Client: My target is the twitching motility protein PilT from Bacteroidota, possibly a single domain of it: MKKYLLDTNIFIQAHRLYYPFDVVPTLWRKFIELSDRELIYSIDKVKKEICNPSDPDALALWCLNDLDNNFFLDSSSCLDFYAEIAKWVYSNQHYTPFAKSIFLETDLADPWLIAYAKGHDFILVSEETSEPLRRNKVKIPDVCTHFGVKCITTMQMFRELGETF

The starting design is this 90-residue minibinder: SRAEERANREFLRRARALKRESRRALRAHRDAGTLSPVQDAMFDVVERPLNLIIEGVQMRQAGDPGAPPADHLDRQIPGVARLLQSVASQ

The predicted pose of the binder on its target:
């Protein structure tokens, strides 16, 4: 039984760049359908990143009003895997100190997403590309490779599910 | 600048105070026999960003062009403080 965990940038890039609500409403209806079928999730830290402003935009309103309350999972249950990821990134001599500091900001969803996916055997969905030689940024797929977490794009997720919109 | 020097000293003071608080909390749990393996690991998670902050401020003081900007430090220090409060209150 495959379950998918979506990062923040999937929603932000879809909304702002590729699939705005007024042009491709079918994508947003598909996300609701998959959420209702308990196939896709995200975490509380992603909700905070999307819904943080006091004046929520259309994406924030969609998340609050149209997604089921159970879509955003509680990341606090994966503290042990988060600690393993933080230890590995901190001690990794490949990355600059600033790159590590950004990735390990306590409110950043990315390491919590990886930890949750590891701890619950979810497939992480992210648009980030692998750059293992890059020293000034820690990339989600590169961390996932080290921890044995499957990391795929949104279109790869739809293909795995056999879904169209 | 003099304002930047004052800000850097304050960042160091805040980060070092949090490290001392973290170590005191860790010792208290060890002495009481209440330290779980997960909580022990989370005290490391608190301390490592504080070490990065101190190193980053030292880079700023040395004029290193790779040093983190002040707004990153302003954001990061309270974030670690919130995490420490959560870990220590277990």
């Amino acid at each position: 039984m495959k379950k998918y965990l979506l990062d923040t940038n999937i929603f932000i890039q879809a909304h702002r760049l590729y699939y705005p609500f007024d042009v491709v409403p079918t994508l947003w209806r598909k996300f609701i359908e998959l959420s209702d079928r308990e196939l896709i999730y995200s975490i509380d830290k992603v909700k905070k990143e999307i819904c943080n402003p006091s004046d929520p935009d259309a994406l924030a309103l969609w998340c609050l009003n149209d997604l089921d309350n159970n879509f955003f999972l509680d990341s606090s249950s994966c503290l042990d895997f988060y600690a393993e990821i933080a230890k590995w990134v901190y001690s990794n001599q490949h990355y600059t100190p600033f790159a590590k500091s950004i990735f390990l900001e306590t409110d950043l969803a990315d390491p919590w997403l990886i930890a949750y996916a590891k701890g619950h055997d979810f497939i992480l969905v992210s648009e980030e590309t692998s750059e293992p030689l890059r020293r000034n940024k820690v990339k989600i797929p590169d961390v996932c490779t080290h921890f044995g977490v499957k990391c795929i794009t949104t279109m790869q997720m739809f293909r795995e599910l056999g879904e169209t919109f | 600048s003099r304002a930047e020097e004052r800000a850097n000293r304050e960042f160091l003071r805040r980060a070092r105070a949090l490290k001392r608080e973290s170590r005191r909390a860790l010792r208290a749990h060890r002495d009481a026999g209440t330290l779980s393996p997960v909580q022990d690991a989370m005290f490391d998670v608190v301390e490592r960003p504080l070490n990065l902050i101190i190193e980053g401020v030292q880079m700023r003081q040395a004029g290193d062009p790779g040093a983190p900007p002040a707004d990153h430090l302003d954001r990061q220090i309270p974030g670690v403080a919130r995490l420490l409060q959560s870990v220590a209150s277990q």

How does it sit on the target?

Consultant: All structures and binding effects here are model predictions, so experiments could show something different. The binder's second helix runs along a helical face of the target. Its Val38 and Met42 meet target Leu79, its Val45 meets Tyr82 and Ala83, its Arg48 lies against Lys87 and Tyr90, and its Leu52 sits among Tyr90, Pro97 and Lys100. A binder loop covers target Phe98. From the third helix, His72 hydrogen-bonds to target Ser101 and Glu105, while Arg75 and Arg82 form salt bridges with target Glu105 and Asp107, respectively.

Client: What does A41W/M42K do in the second helix?

Consultant: This mutant underperforms the start in silico. Binder Ala41 originally grazes target Ala83 and Met42 rests on target Leu79, but the mutant cannot be placed reliably. Added bulk or a charge beside leucine could be responsible; the two are not separated.

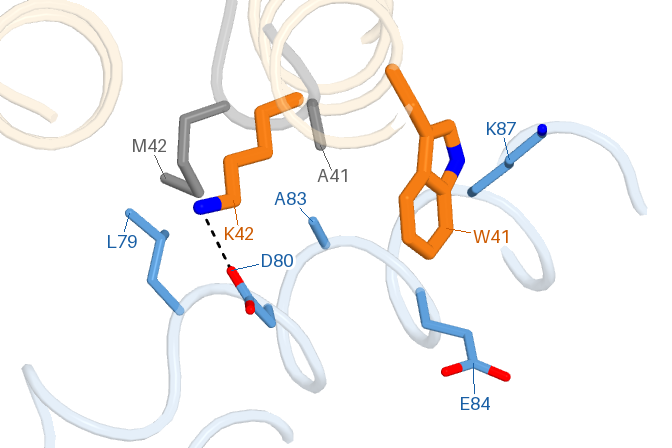
A41W/M42K near target Leu79, Ala83 and Lys87, with old side chains gray, new ones orange and target residues blue. These views use one predicted model apiece and draw its polar contacts as dashes; only those that persist from model to model count as bonds in the text.

Client: And L52E/R82K?

Consultant: The pair is predicted to impair binding, and no dependable arrangement emerges. Glutamate puts a charge where binder Leu52 meets the rings of target Tyr90 and Pro97, while lysine alters the reach of the salt-bridge partner for target Asp107. Either might hurt.

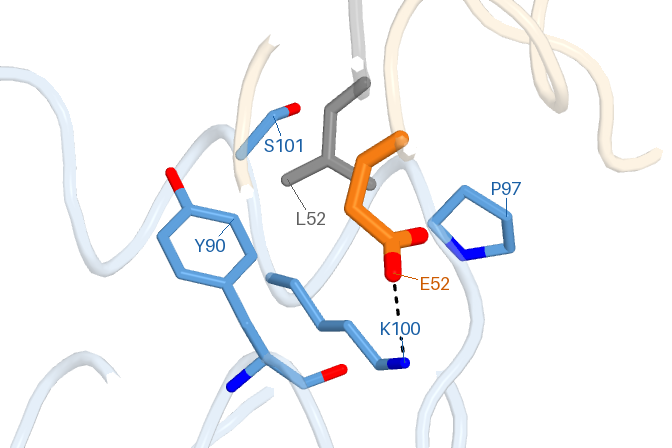
L52E beside target Tyr90, Pro97, Lys100 and Ser101.

Client: What about L52W/P68M, which also changes the loop?

Consultant: It performs about like the start in silico and is not kept. Binder Trp52 retains target Tyr90 and Lys100 but gives up Pro97, and Met68 only brushes target Phe98, where the proline rested.

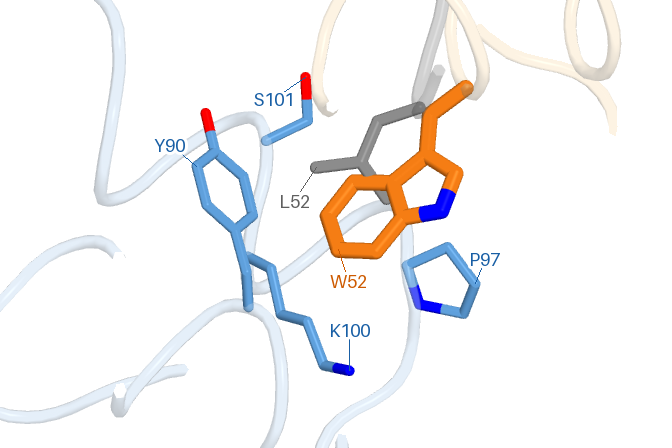
L52W, from L52W/P68M, with target Tyr90, Pro97 and Lys100.

Client: And L52W alone?

Consultant: The modelled interface deteriorates. Leucine's fit against target Tyr90, Pro97 and Lys100 gives way to an uncertain placement of the binder. P68M apparently offsets the tryptophan in the double mutant, though the contacts do not show how.

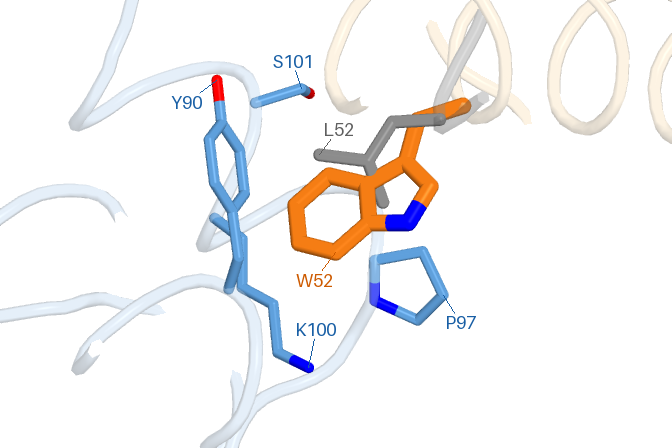
L52W alone, with target Tyr90, Pro97 and Lys100.

Client: How does R75P fare in the third helix?

Consultant: It underperforms in silico, with no trustworthy binding geometry. The substitution removes the salt bridge to target Glu105, and proline, lacking a backbone amide hydrogen, may also disturb the helix.

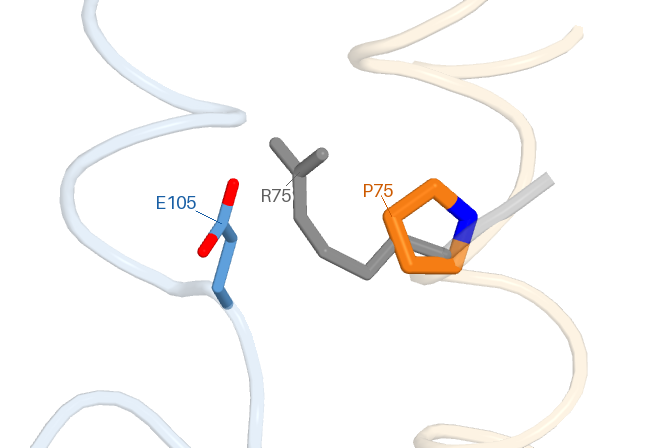
R75P opposite target Glu105.

Client: What happens with E55Y in the second helix?

Consultant: Predicted binding is about unchanged, so the start remains the current lead. Binder Glu55 leans on target Pro97, whereas tyrosine finds no lasting partner, suggesting that this contact is dispensable.

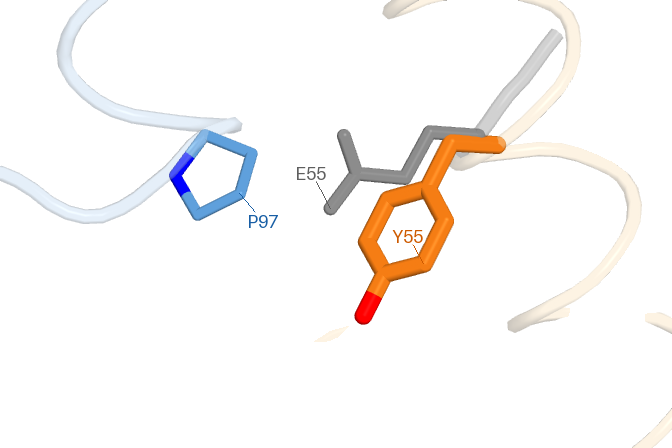
E55Y near target Pro97.

Client: And H72Y in the third helix?

Consultant: The modelled interface holds level, and the substitution is not adopted. Both rings contact target Phe98, Ser101, Ile102 and Glu105. Tyrosine trades histidine's hydrogen bonds for bonding to the backbone of target Ser101, seemingly an even exchange.

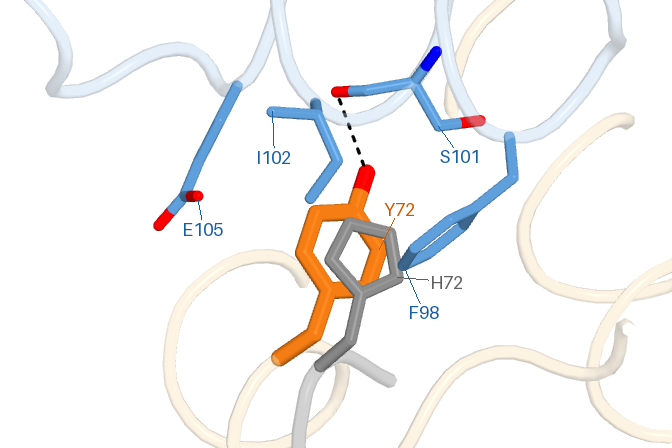
H72Y among target Phe98, Ser101, Ile102 and Glu105.

Client: What does A41S/G56L do in the second helix?

Consultant: It outperforms the start by a wide margin in silico and becomes the current lead. Binder Ser41 hydrogen-bonds to target Lys87, where alanine only skimmed target Ala83. Binder Gly56 had no stable contact, but leucine reaches target Pro97 and Phe98. Covering those nonpolar rings plausibly helps, and leucine favors a helix more than glycine does, but neither substitution can be credited alone.

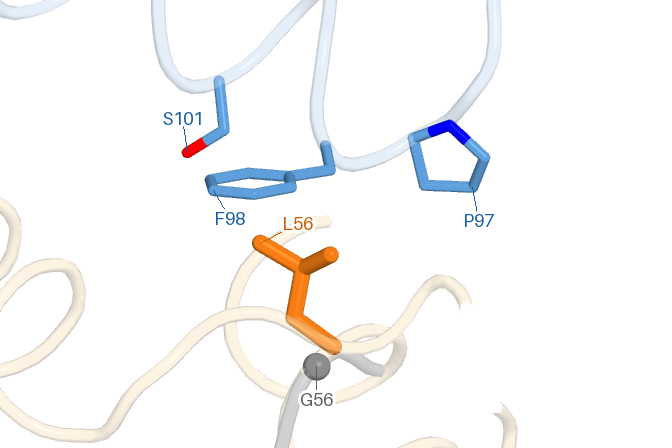
G56L beside target Pro97, Phe98 and Ser101.

Client: How does H72Y behave on this new background?

Consultant: It leaves predicted binding about the same, and the current lead stands. Binder Tyr72 hydrogen-bonds to target Ser101 and the backbone of Ile102, but loses histidine's hold on Glu105. The bond from binder Ser41 to target Lys87 also disappears.

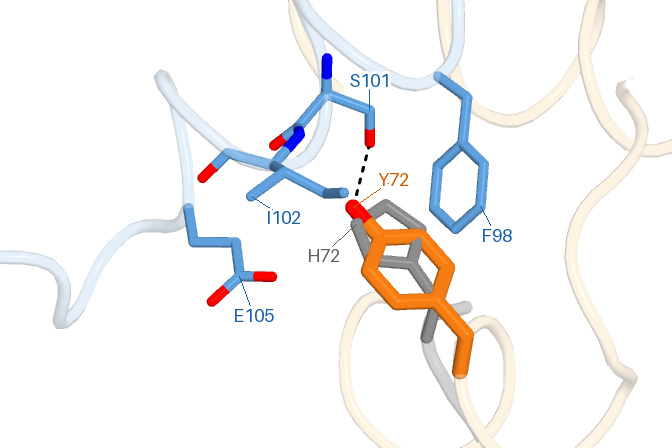
H72Y on the A41S/G56L background, with target Phe98, Ser101, Ile102 and Glu105.

Client: And the combination P49L/H72Y?

Consultant: The modelled interface improves, and both substitutions join the current lead. In the second helix, binder Pro49 touched target Tyr90, whereas Leu49 reaches target Leu104. Binder Tyr72 keeps histidine's neighbors and bonds to the backbone of target Ser101 and Ile102. Since H72Y alone is neutral, P49L appears to make the difference, possibly together with the tyrosine. It may do so through hydrophobic contact or by relieving the helix of a proline.

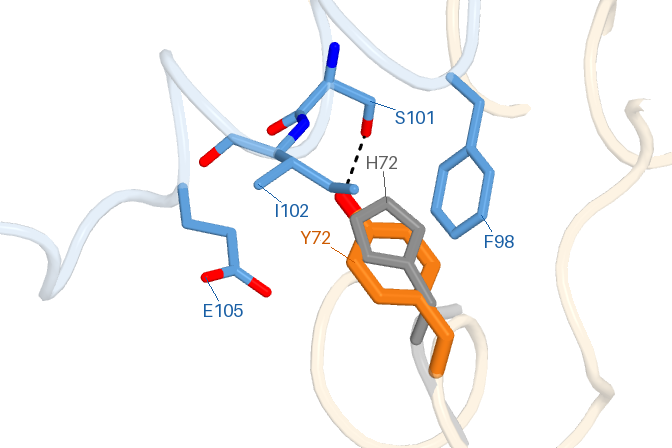
H72Y, from P49L/H72Y, with target Phe98, Ser101, Ile102 and Glu105.

Client: What about L52R/L56I?

Consultant: This mutant is predicted to impair binding severely. Binder Arg52 hydrogen-bonds to target Ser101 and the Pro97 backbone but abandons Tyr90 and Lys100. Binder Ile56 loses leucine's contact with target Pro97 and Phe98, and binder Leu49 leaves target Leu104. The new polar bonds seem a poor trade for nonpolar packing, although the blame cannot be divided between the substitutions.

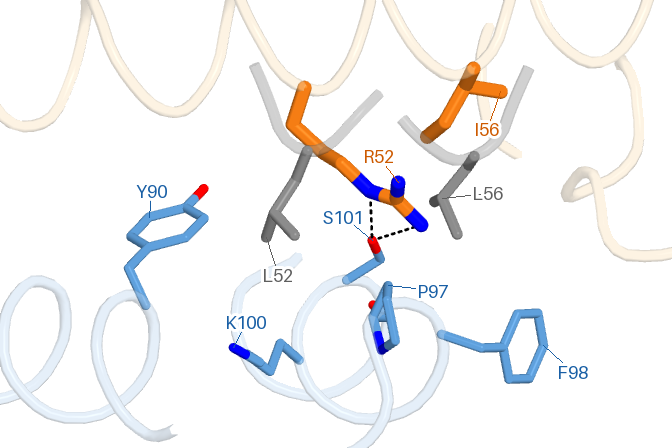
L52R/L56I with target Tyr90, Pro97, Phe98, Lys100 and Ser101.

Client: How does L52V compare?

Consultant: It underperforms the current lead in silico. Valine still meets target Tyr90 and Pro97 but falls short of Lys100 and Ser101, which leucine reaches. Since tryptophan brings no gain either, the position seems to favor leucine's size and shape over hydrophobicity alone.

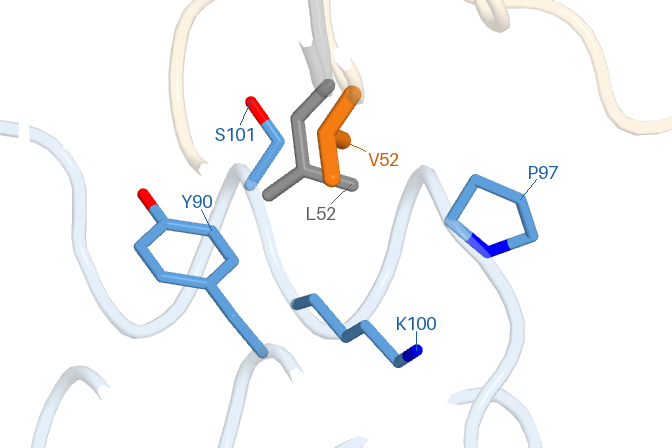
L52V beside target Tyr90, Pro97, Lys100 and Ser101.

Client: And N51L, next door?

Consultant: Predicted binding hardly moves, so asparagine stays. Either side chain only skirts target Tyr90, which probably leaves leucine little surface to bury.

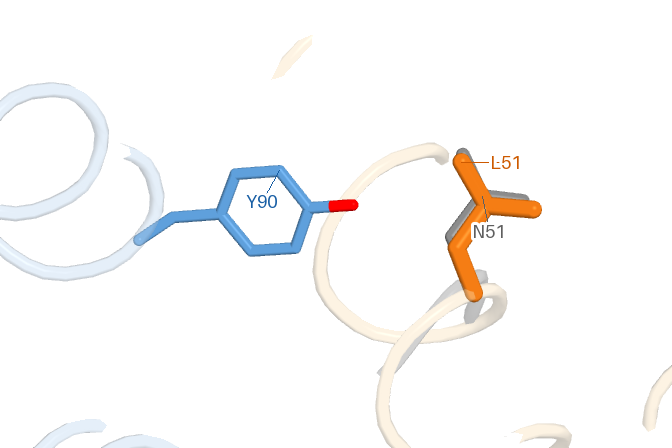
N51L near target Tyr90.

Client: What does R48F do on the same helix?

Consultant: It is predicted to improve binding and is carried forward. Binder Arg48 lay along target Lys87 and Tyr90 and hydrogen-bonded to Ser91. Phenylalanine gives up that bond, keeps the packing and adds target Ala86, while binder Asn51 now hydrogen-bonds to target Tyr90. An aromatic ring probably suits this patch, and it also removes a positive charge beside the target's lysine.

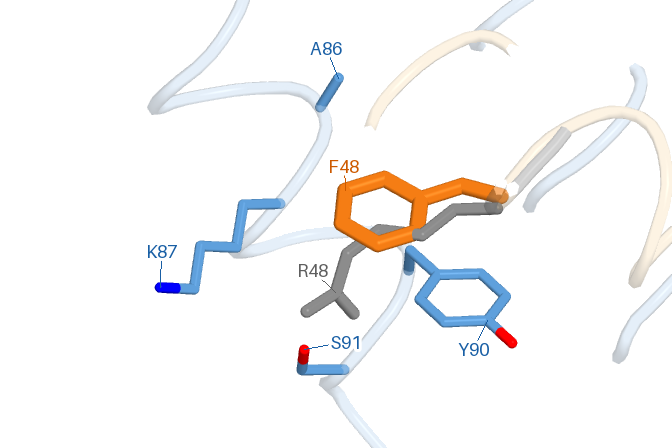
R48F with target Ala86, Lys87, Tyr90 and Ser91.

Client: And V45M/P68I?

Consultant: Here the modelled interface deteriorates. Binder Val45 contacts target Ala83 and Ala86; methionine shifts to Tyr82 and Ala83, and binder Phe48 loses target Ala86 too. In the binder loop, Ile68 meets target Phe98 as proline did. The longer methionine may unsettle the local fit, but an altered loop could also matter.

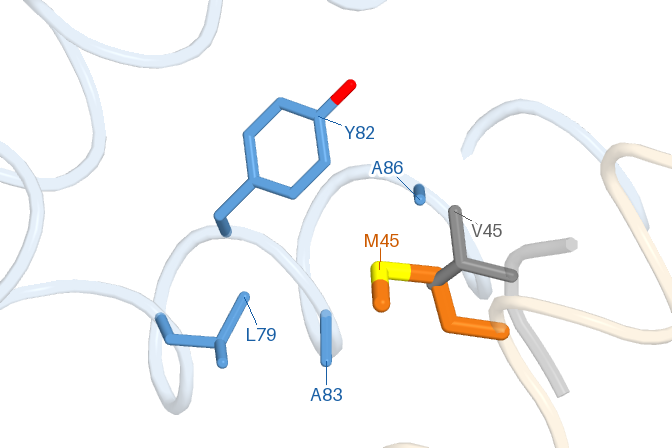
V45M near target Leu79, Tyr82, Ala83 and Ala86.

Client: What about Y72W?

Consultant: It roughly matches the current lead in silico, so tyrosine remains. Tryptophan covers the same target residues, Phe98, Ser101, Ile102 and Glu105, while hydrogen-bonding to Glu105 in place of Ser101. The site seems to accept various aromatic rings that carry a hydrogen-bond donor.

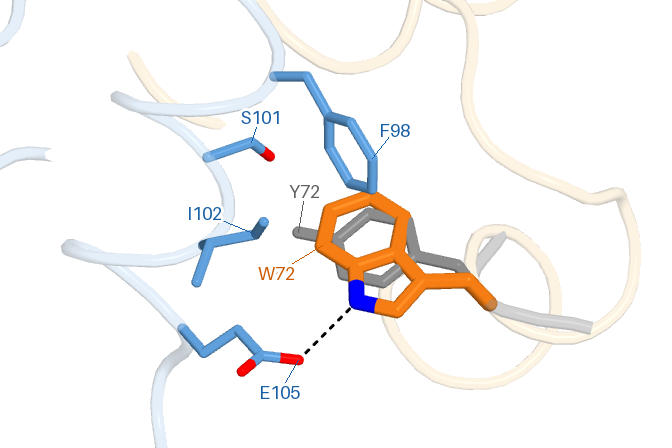
Y72W among target Phe98, Ser101, Ile102 and Glu105.

Client: Which design comes out best overall?

Consultant: The one carrying A41S/R48F/P49L/G56L/H72Y, which far outperforms the start in silico and has a confidently predicted interface: SRAEERANREFLRRARALKRESRRALRAHRDAGTLSPVQDSMFDVVEFLLNLIIELVQMRQAGDPGAPPADYLDRQIPGVARLLQSVASQ

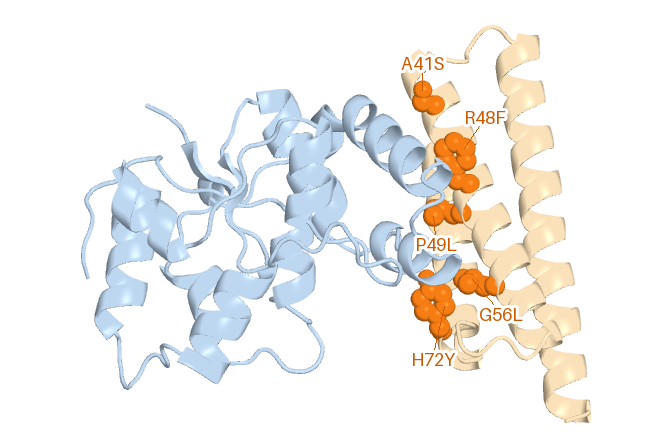
The final complex, with the target pale blue, the binder pale orange and side chains that differ from the start as orange spheres.

Client: So what does this target want from a binder?

Consultant: The predictions favor a largely hydrophobic stripe along the binder's second helix. That means phenylalanine at 48 against target Ala86, Lys87 and Tyr90, and leucines at 49 for target Leu104, at 52 between target Tyr90, Pro97, Lys100 and Ser101, and at 56 over target Pro97 and Phe98. Binder Val38, Met42 and Val45 extend the stripe across target Leu79, Tyr82 and Ala83. Binder Ser41 arrives with Leu56, but its hydrogen bond is not among the final contacts, so its value is uncertain.

On the third helix, the predictions accept histidine, tyrosine or tryptophan at 72, and retain the salt bridge from binder Arg82 to target Asp107. They disfavor proline at binder position 75, and valine or tryptophan alone at 52. Charges at 42 or 52, tryptophan at 41, methionine at 45 and isoleucine at 56 or 68 also deserve caution, although each appears only within a pair that underperforms in silico.